Antibody Fv designs against a DUF3945 domain-containing protein

The target was a DUF3945 domain-containing protein from Bacteroidales bacterium Barb7.

Target sequence (residues unprefixed below): MDEKLKDQDVLLVKEKGDDKLKVVAGIEKDGNLKTVEAKSENASQFLKIDRNGNALENFMSNFMRQAKDPTHLQLFKIPYGKFEKMVEGLQELLARPNVPENKEMLAKYEVKPEVPTQKQSTHAIDESRIDWK

Starting Fv (heavy chain H: and light chain L:, each numbered sequentially): VH: QVQLLESGGGLVQPGGSLRLSCAASGFTIEDYRISWVRQAPGKGLEWVSGITPVFGIPYYADSVKGRFTISRDNSKNTLYLQMNSLRAEDTAVYYCARKMSSDYSSFAFEYWGQGTLVTVSS VL: QSVLTQPPSASGTPGQRVTISCSGSSSNIGSNFVSWYQQLPGTAPKLLIYKNNERPSGVPDRFSGSKSGTSASLAISGLQSEDEADYYCSALKKYDFVLVFGGGTKLTVL

Predicted starting complex, target first:
């Protein structure tokens, strides 16, 4: 893995009611998310977010200004270097999203819009610091 | 080739403890749902516990909740079942089983070990 | 007491078709896929059917599965003496990751 990729995240997205996660590749001209399947052969198309700085905030602000119906989407932020395993793990939990243990784990990775004029607890977790057993 | 090998069964007194192991080969244990399924002598199959891929979230049958703990050591590619406060009704052959890899909605177990016998008796 | 109900036994003669039923509820079979397992004497279970009616590689096509409402059925056509075994259905519960099995059916080939 390239050392620079250790500090990068990707965004996963699904529609509410759908259990399949896709990787965000950008924003289309019409304001919809451009998505690709979560496979290593598509990794060059993934939107990569530098963990340091304001990249996530800037993307989310830009997306929220353009989006027609963002409330139908769920977004998750995961480390790029572990994306295949993270997708596998999250897909499993999304089969039963209301089981309390699953809901708690999903919430750790979910990204929600922030109101610009107040600080919020945004739970964009830095996966490089989480001990995976 | 995918293989699962259980060990650690034996004779134990009621109230005692035992730890079962399931050594996996031919696949990475972290990447699959793996479960313990037991079968009392002359009886049917009973699902006991399972652990999710990646995040390792444990789930238990009501009959063992609070007494058994499933865990996984990814560096040893091994699944464990810690069994505490054992009762006579826990006497069974214990199998570990791996879910099919290709279908998140199907909870079907394609690979099974040979089982290890636990006998709980005074 | 099994959550999924199967007849305790079934029988047939070579060449016949036998069906084994599995009855559950809206909280298991009615909401989730059914799997079937064969257990030969002294051996571990073997997956026969998943997703209600699909066969893993190596399972003969004379084994078939179906599901209707809260019930499922395993059919064995062209019955053979090696089919003498115990058969179990299973399904996930609707609201959690708890798997349930039927009580098992002992199939005798006469």
């Amino acid at each position: 893995m390239d050392e620079k990729l250790k500090d990068q995240d990707v965004l996963l997205v699904k529609e509410k009611g759908d259990d399949k996660l896709k990787v965000v590749a950008g924003i289309e001209k019409d304001g919809n998310l451009k998505t690709v399947e979560a496979k290593s052969e598509n990794a060059s198309q993934f939107l990569k977010i530098d963990r340091n700085g304001n990249a996530l905030e800037n993307f989310m602000s830009n997306f929220m200004r353009q989006a027609k119906d963002p409330t139908h989407l769920q977004l998750f932020k995961i480390p790029y270097g572990k994306f295949e395993k993270m997708v596998e793990g999250l897909q499993e939990l999304l089969a039963r999203p209301n089981v309390p243990e699953n809901k708690e784990m999903l919430a750790k990775y979910e990204v929600k819009p922030e109101v610009p004029t107040q600080k919020q607890s945004t739970h964009a977790i830095d996966e490089s610091r989480i001990d995976w057993k | 080739q995918v293989q699962l090998l259980e060990s650690g069964g034996g004779l134990v007194q009621p109230g005692g403890s035992l730890r079962l192991s399931c050594a996996a080969s031919g696949f990475t244990i972290e990447d699959y749902r793996i479960s313990w399924v037991r079968q009392a002598p002359g009886k049917g199959l009973e699902w006991v516990s399972g652990i999710t891929p990646v995040f390792g979230i444990p789930y238990y049958a009501d009959s063992v909740k609070g007494r058994f703990t499933i865990s996984r050591d990814n560096s040893k590619n091994t699944l464990y079942l810690q069994m505490n406060s054992l009762r006579a009704e826990d006497t069974a052959v214990y199998y570990c089983a791996r879910k099919m890899s290709s279908d998140y909605s199907s909870f079907a177990f394609e690979y099974w070990g040979q089982g290890t016998l636990v006998t709980v008796s005074s | 007491q099994s959550v999924l109900t199967q007849p305790p036994s079934a029988s047939g003669t070579p060449g016949q078709r036998v069906t084994i039923s599995c009855s559950g509820s809206s909280s298991n079979i009615g909401s989730n896929f059914v799997s079937w397992y064969q257990q030969l004497p002294g051996t571990a279970p073997k997956l026969l059917i998943y997703k209600n009616n699909e066969r893993p590689s190596g399972v003969p096509d004379r084994f078939s599965g179906s599901k209707s409402g809260t019930s499922a059925s395993l059919a064995i056509s062209g019955l053979q003496s090696e089919d003498e075994a115990d058969y179990y259905c299973s399904a996930l519960k609707k609201y959690d990751f708890v798997l349930v099995f039927g009580g098992g059916t002992k199939l005798t080939v006469l």

All structures and outcomes here were predicted rather than measured, and real binding may differ.

The first variant combined H:F55V and H:Y104P, and the modelled interface improved. In CDR-H2, H:Phe55 had spread across the target's helical residues Met86, Gly89, Leu90, Leu93, Met105 and Tyr109, whereas the smaller valine covered only Met86 and Gly89. In CDR-H3, H:Tyr104 had rested against Gln91, and the proline just grazed Glu88. The Fv shifted, bringing H:Val54 onto Met86 and H:Ile57 onto Gly89, while H:Tyr59 formed a hydrogen bond to Glu92. H:Glu30 lost its salt bridge to Lys85, H:Thr52 its packing against Glu92, and H:Pro53 its packing against Glu88. Less bulk may have let the loop settle differently on the helix, though neither edit could be credited alone. This variant became the reference.

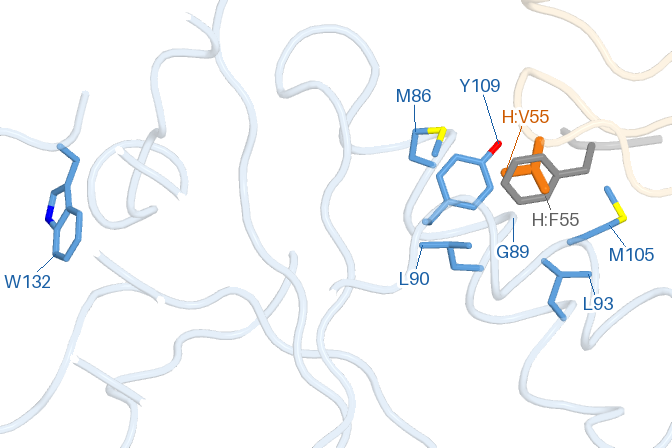
H:F55V near Met86, Gly89, Leu90, Leu93, Met105 and Tyr109, with the old side chain gray, the new one orange and target residues blue. In every panel, a dashed line is a polar contact in that particular model; the text follows the consensus of the predictions, so the two can differ.

Pairing H:D31S with H:P53E left the modelled interface about as good as before, and the reference stayed. H:Asp31 in CDR-H1 had formed salt bridges with Lys82 and Lys85, which serine gave up. H:Glu53 lay against Lys85 as the proline had and added a salt bridge to it, but also came near the like-charged Glu88. Moving the acid between loops may have roughly balanced gains and losses.

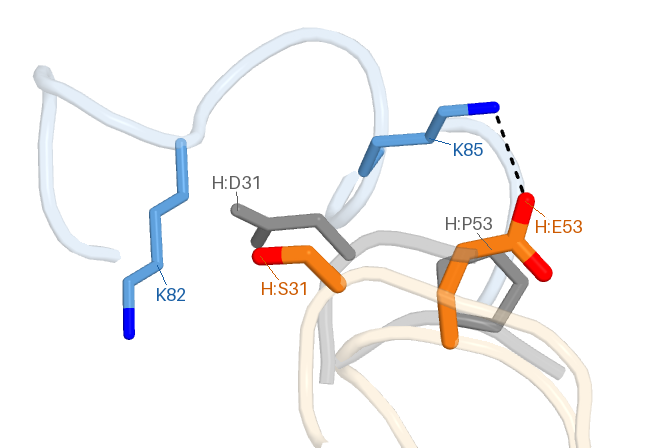
H:P53E and H:D31S with Lys82 and Lys85.

H:E30S was expected to hurt badly and was dropped. H:Glu30 had paired with Lys82 in a target loop, and with serine there the Fv could not be placed reliably. The charge pair may have helped hold this arrangement together.

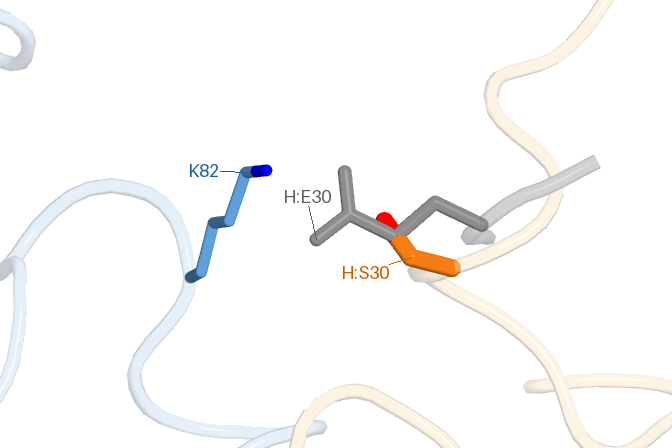
H:E30S with Lys82.

With H:R33I and H:G56W, the modelled interface deteriorated sharply. H:Arg33 had made a salt bridge to Glu92, and H:Gly56 had only brushed Met105. No dependable binding geometry emerged. Losing the positive charge or forcing a large ring into the CDR-H2 turn could each have been responsible, and neither edit was kept.

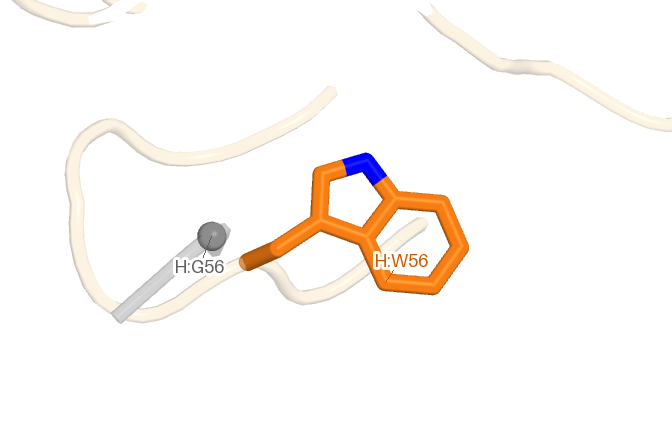
H:G56W, with no target residue near enough to be drawn.

The CDR-H1 edits H:E30W, H:D31S and H:R33E were together expected to hurt severely. They removed the acids that had paired with Lys82 and Lys85 and replaced the arginine facing Glu92 with a negative charge. The placement of the Fv became uncertain, plausibly because the loop no longer complemented the target's charges. The reference was unchanged.

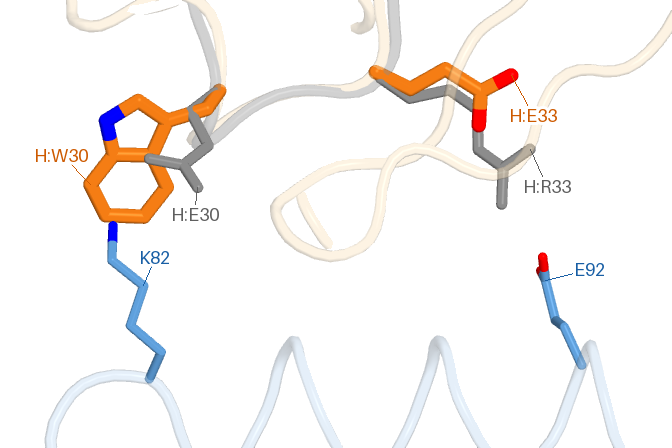
H:E30W and H:R33E with Lys82 and Glu92, the variant laid onto the earlier design's pose.

H:P58I was expected to help and became the reference. H:Pro58 had made only glancing contact with Met105, and isoleucine had no consistent target partner, so the contacts did not explain the gain. Releasing proline's backbone constraint may have suited CDR-H2.

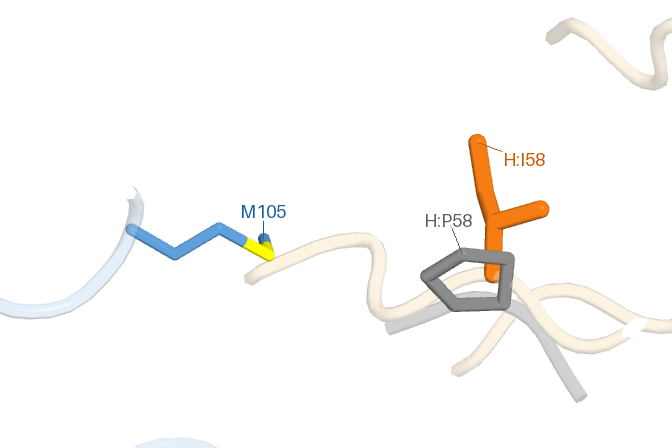
H:P58I with Met105.

The next variant carried H:I57V, L:L92R and L:Y95E, and the modelled interface improved. H:Ile57 had lain against Gly89, Glu92, Leu93 and Met105, of which the shorter valine retained Gly89 and Leu93. In CDR-L3, position 92 had no lasting target contact before or after, and L:Glu95 lost the tyrosine's faint touch on Arg96. Elsewhere, H:Arg33 gained a salt bridge to Glu88, H:Val55 reached Leu90, and H:Asp31 settled against Lys85 while losing its bridge to Lys82. A snugger fit along the helix was a possible reason, but the edits were not separated. All three passed into the new reference.

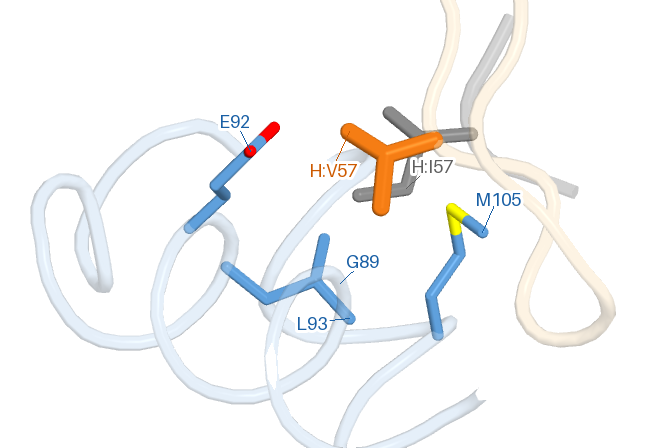
H:I57V with Gly89, Glu92, Leu93 and Met105.

H:T52L made the modelled interface deteriorate greatly and was discarded. H:Thr52 had lightly touched Gly89 and Glu92, while leucine skimmed only Gly89. New packing appeared between H:Val55 and Leu93, H:Val57 and Glu92, and L:Phe97 and Glu88, but H:Arg33 lost its salt bridge to Glu92. The larger, nonpolar side chain probably disturbed the polar contacts around that glutamate.

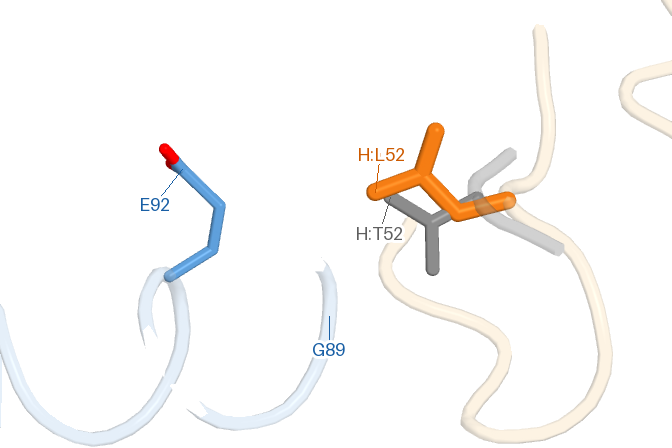
H:T52L with Gly89 and Glu92.

H:F107K together with L:F97H was expected to hurt, and the reference stood. In CDR-H3, lysine turned the phenylalanine's marginal contact with Glu88 into a salt bridge. In CDR-L3, however, L:Phe97 had covered Glu92 and Ala95, and histidine made no stable contact. The new charge pair may have been worth less than the lost nonpolar packing.

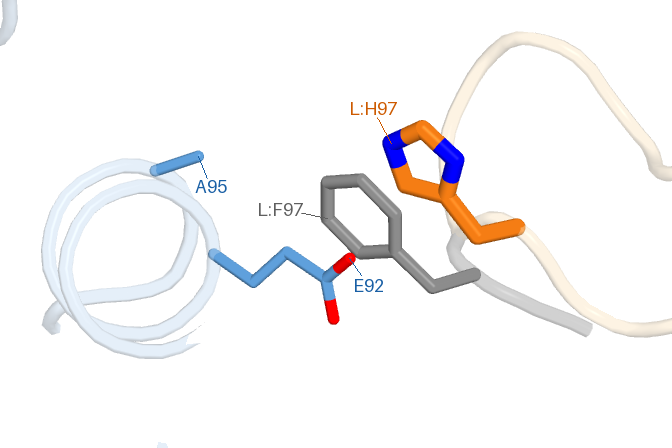
L:F97H with Glu92 and Ala95.

The modelled interface also deteriorated with H:Y59V, which was not kept. Valine, short and lacking a hydroxyl, could not reproduce the tyrosine's hydrogen bond to Glu92 and scarcely reached that residue. H:Thr52 closed onto Gly89 and H:Lys99 paired with Glu88, while H:Val55 left Leu90. Again, a new bridge to Glu88 apparently failed to offset weaker contact with Glu92.

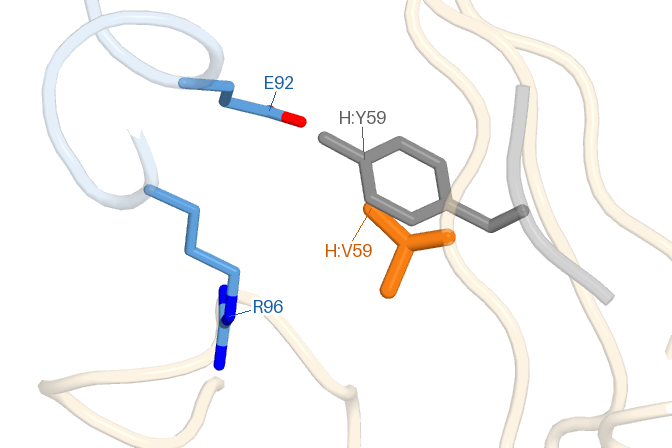
H:Y59V with Glu92 and Arg96.

H:V55F with H:G56Q was expected to hurt considerably and was set aside. H:Val55 had sat on Met86, Gly89 and Leu90, with H:Gly56 at the fringe of Met105, and the variant had no trustworthy docking arrangement. The starting design had accommodated phenylalanine, so either the ring no longer fitted or the turn needed glycine's flexibility.

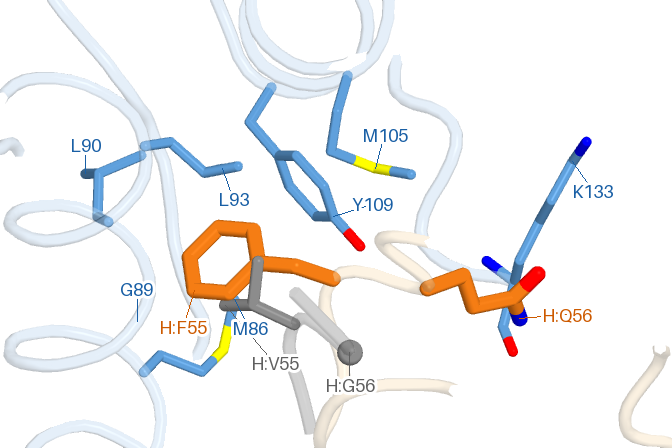
H:V55F and H:G56Q with Met86, Gly89, Leu90, Leu93, Met105 and Tyr109.

Under H:D31L and H:V55A, the modelled interface deteriorated steeply, and the Fv's position was left unresolved. Leucine could not replace the salt bridge from H:Asp31 to Lys85, and alanine offered less surface than valine to Met86, Gly89 and Leu90. Either loss could have mattered, and both edits were dropped.

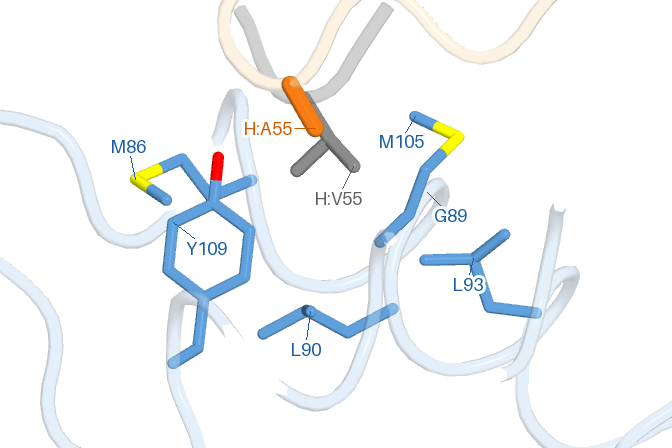
H:V55A with Met86, Gly89, Leu90 and neighboring residues, the variant laid onto the earlier design's pose.

H:P53Y was expected to hurt and did not replace the reference. Tyrosine kept the proline's contact with Lys85 and added packing and a hydrogen bond at Glu88. H:Val57 also met Glu92, and H:Ile58 gained contact with Glu101 and a backbone hydrogen bond to Asn102. Yet H:Asp31 lost Lys85 entirely and H:Val55 came off Leu90, suggesting that the ring displaced contacts more valuable than those it brought.

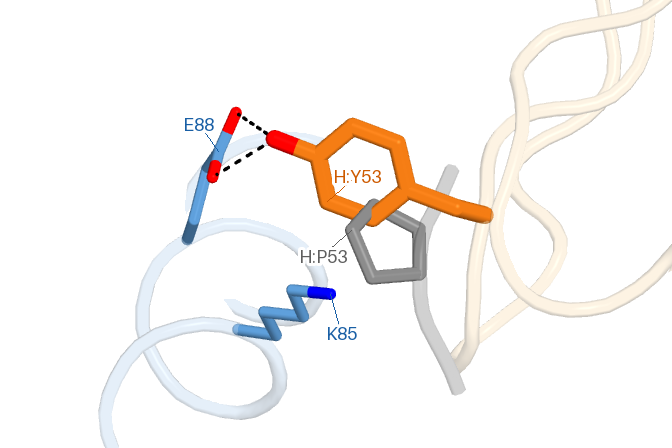
H:P53Y with Lys85 and Glu88.

Combining H:D31F, H:P53Y and L:D96E was expected to hurt heavily, so the reference held. H:Tyr53 again packed and hydrogen-bonded at Glu88, but it no longer lay against Lys85, and H:Phe31 lost the aspartate's hold on that lysine. L:Glu96, despite keeping the charge, did not maintain the salt bridge to Arg96. H:Val55 left Leu90, while H:Glu30 paired with Lys82, H:Val57 met Glu92 and H:Ile58 met Glu101. Losing charge pairs at both ends of the site may have deepened the damage.

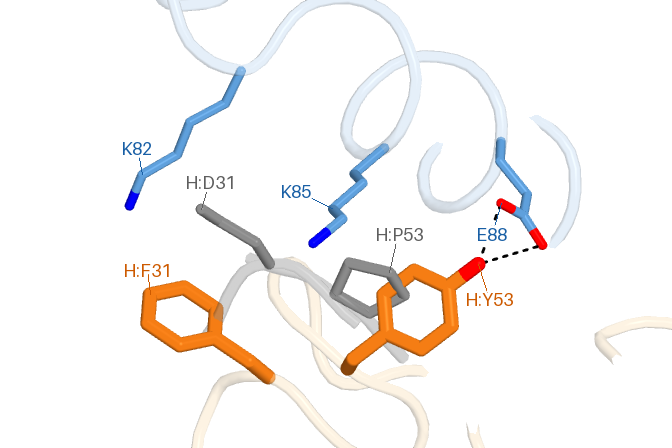
H:P53Y and H:D31F with Lys82, Lys85 and Glu88.

With H:S105E and L:F97L, the modelled interface deteriorated, and neither edit was retained. Position 105 in CDR-H3 had no regular target contact as serine or glutamate. L:Leu97 lay on Glu88 and Glu92 instead of the phenylalanine's Glu92 and Ala95. Uncovering Ala95 was a plausible cost, although the added acid could have contributed.

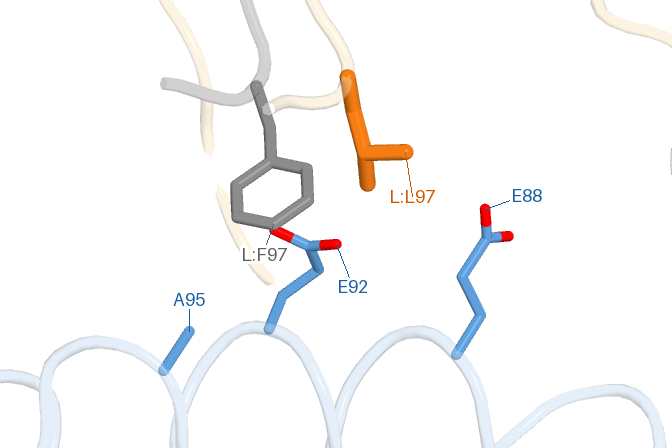
L:F97L with Glu88, Glu92 and Ala95.

H:R33K was expected to hurt and was not adopted. Arginine had bridged both Glu88 and Glu92, whereas lysine held only Glu88, and the hydrogen bond from H:Tyr59 to Glu92 disappeared too. Arginine's broad guanidinium group seemed able to span neighboring helical turns in a way that lysine's amine could not.

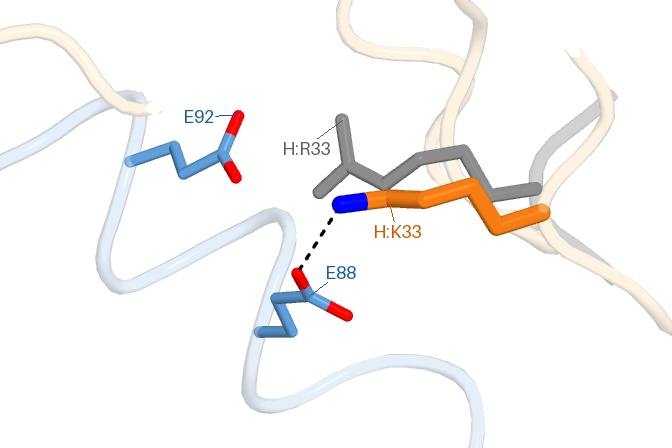
H:R33K with Glu88 and Glu92.

The best design overall carried H:F55V, H:I57V, H:P58I, H:Y104P, L:L92R and L:Y95E. Its modelled interface was much improved over the start, though predicted with only moderate confidence.

Final Fv: VH: QVQLLESGGGLVQPGGSLRLSCAASGFTIEDYRISWVRQAPGKGLEWVSGITPVVGVIYYADSVKGRFTISRDNSKNTLYLQMNSLRAEDTAVYYCARKMSSDPSSFAFEYWGQGTLVTVSS VL: QSVLTQPPSASGTPGQRVTISCSGSSSNIGSNFVSWYQQLPGTAPKLLIYKNNERPSGVPDRFSGSKSGTSASLAISGLQSEDEADYYCSARKKEDFVLVFGGGTKLTVL

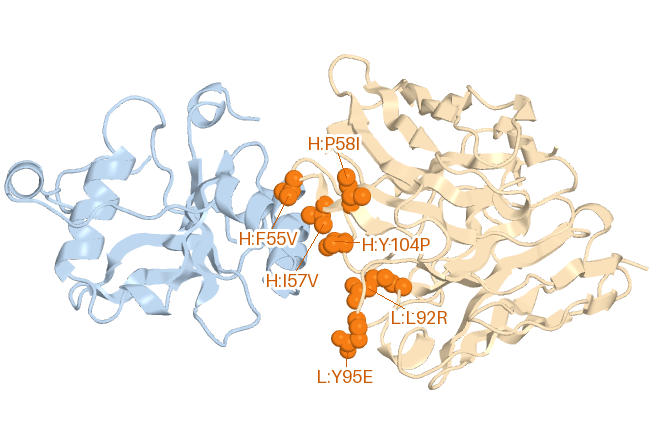
The whole final complex, with the target pale blue, the binder pale orange and side chains that differ from the start as orange spheres.

The predictions favored compact nonpolar side chains against the helical patch of Met86, Gly89, Leu90 and Leu93, supplied by H:Val54, H:Val55 and H:Val57. Beside that patch, they favored H:Arg33 spanning Glu88 and Glu92, H:Tyr59 hydrogen-bonding to Glu92, and L:Phe97 covering Glu92 and Ala95. Acids suited the flanks, with H:Asp31 at Lys85 and L:Asp96 at Arg96. H:Glu30 also appeared worth keeping, although its bridge to Lys82 was not a steady part of the final interface.

The predictions disfavored leucine at H:Thr52, tyrosine at H:Pro53, and removing an acid near the lysines without supplying another. Variants replacing H:Gly56 or L:Phe97 also fared poorly, though always alongside another edit. Extra contacts with Glu88 were not expected to pay when they came at the cost of the hold on Lys85, Glu92 or Ala95.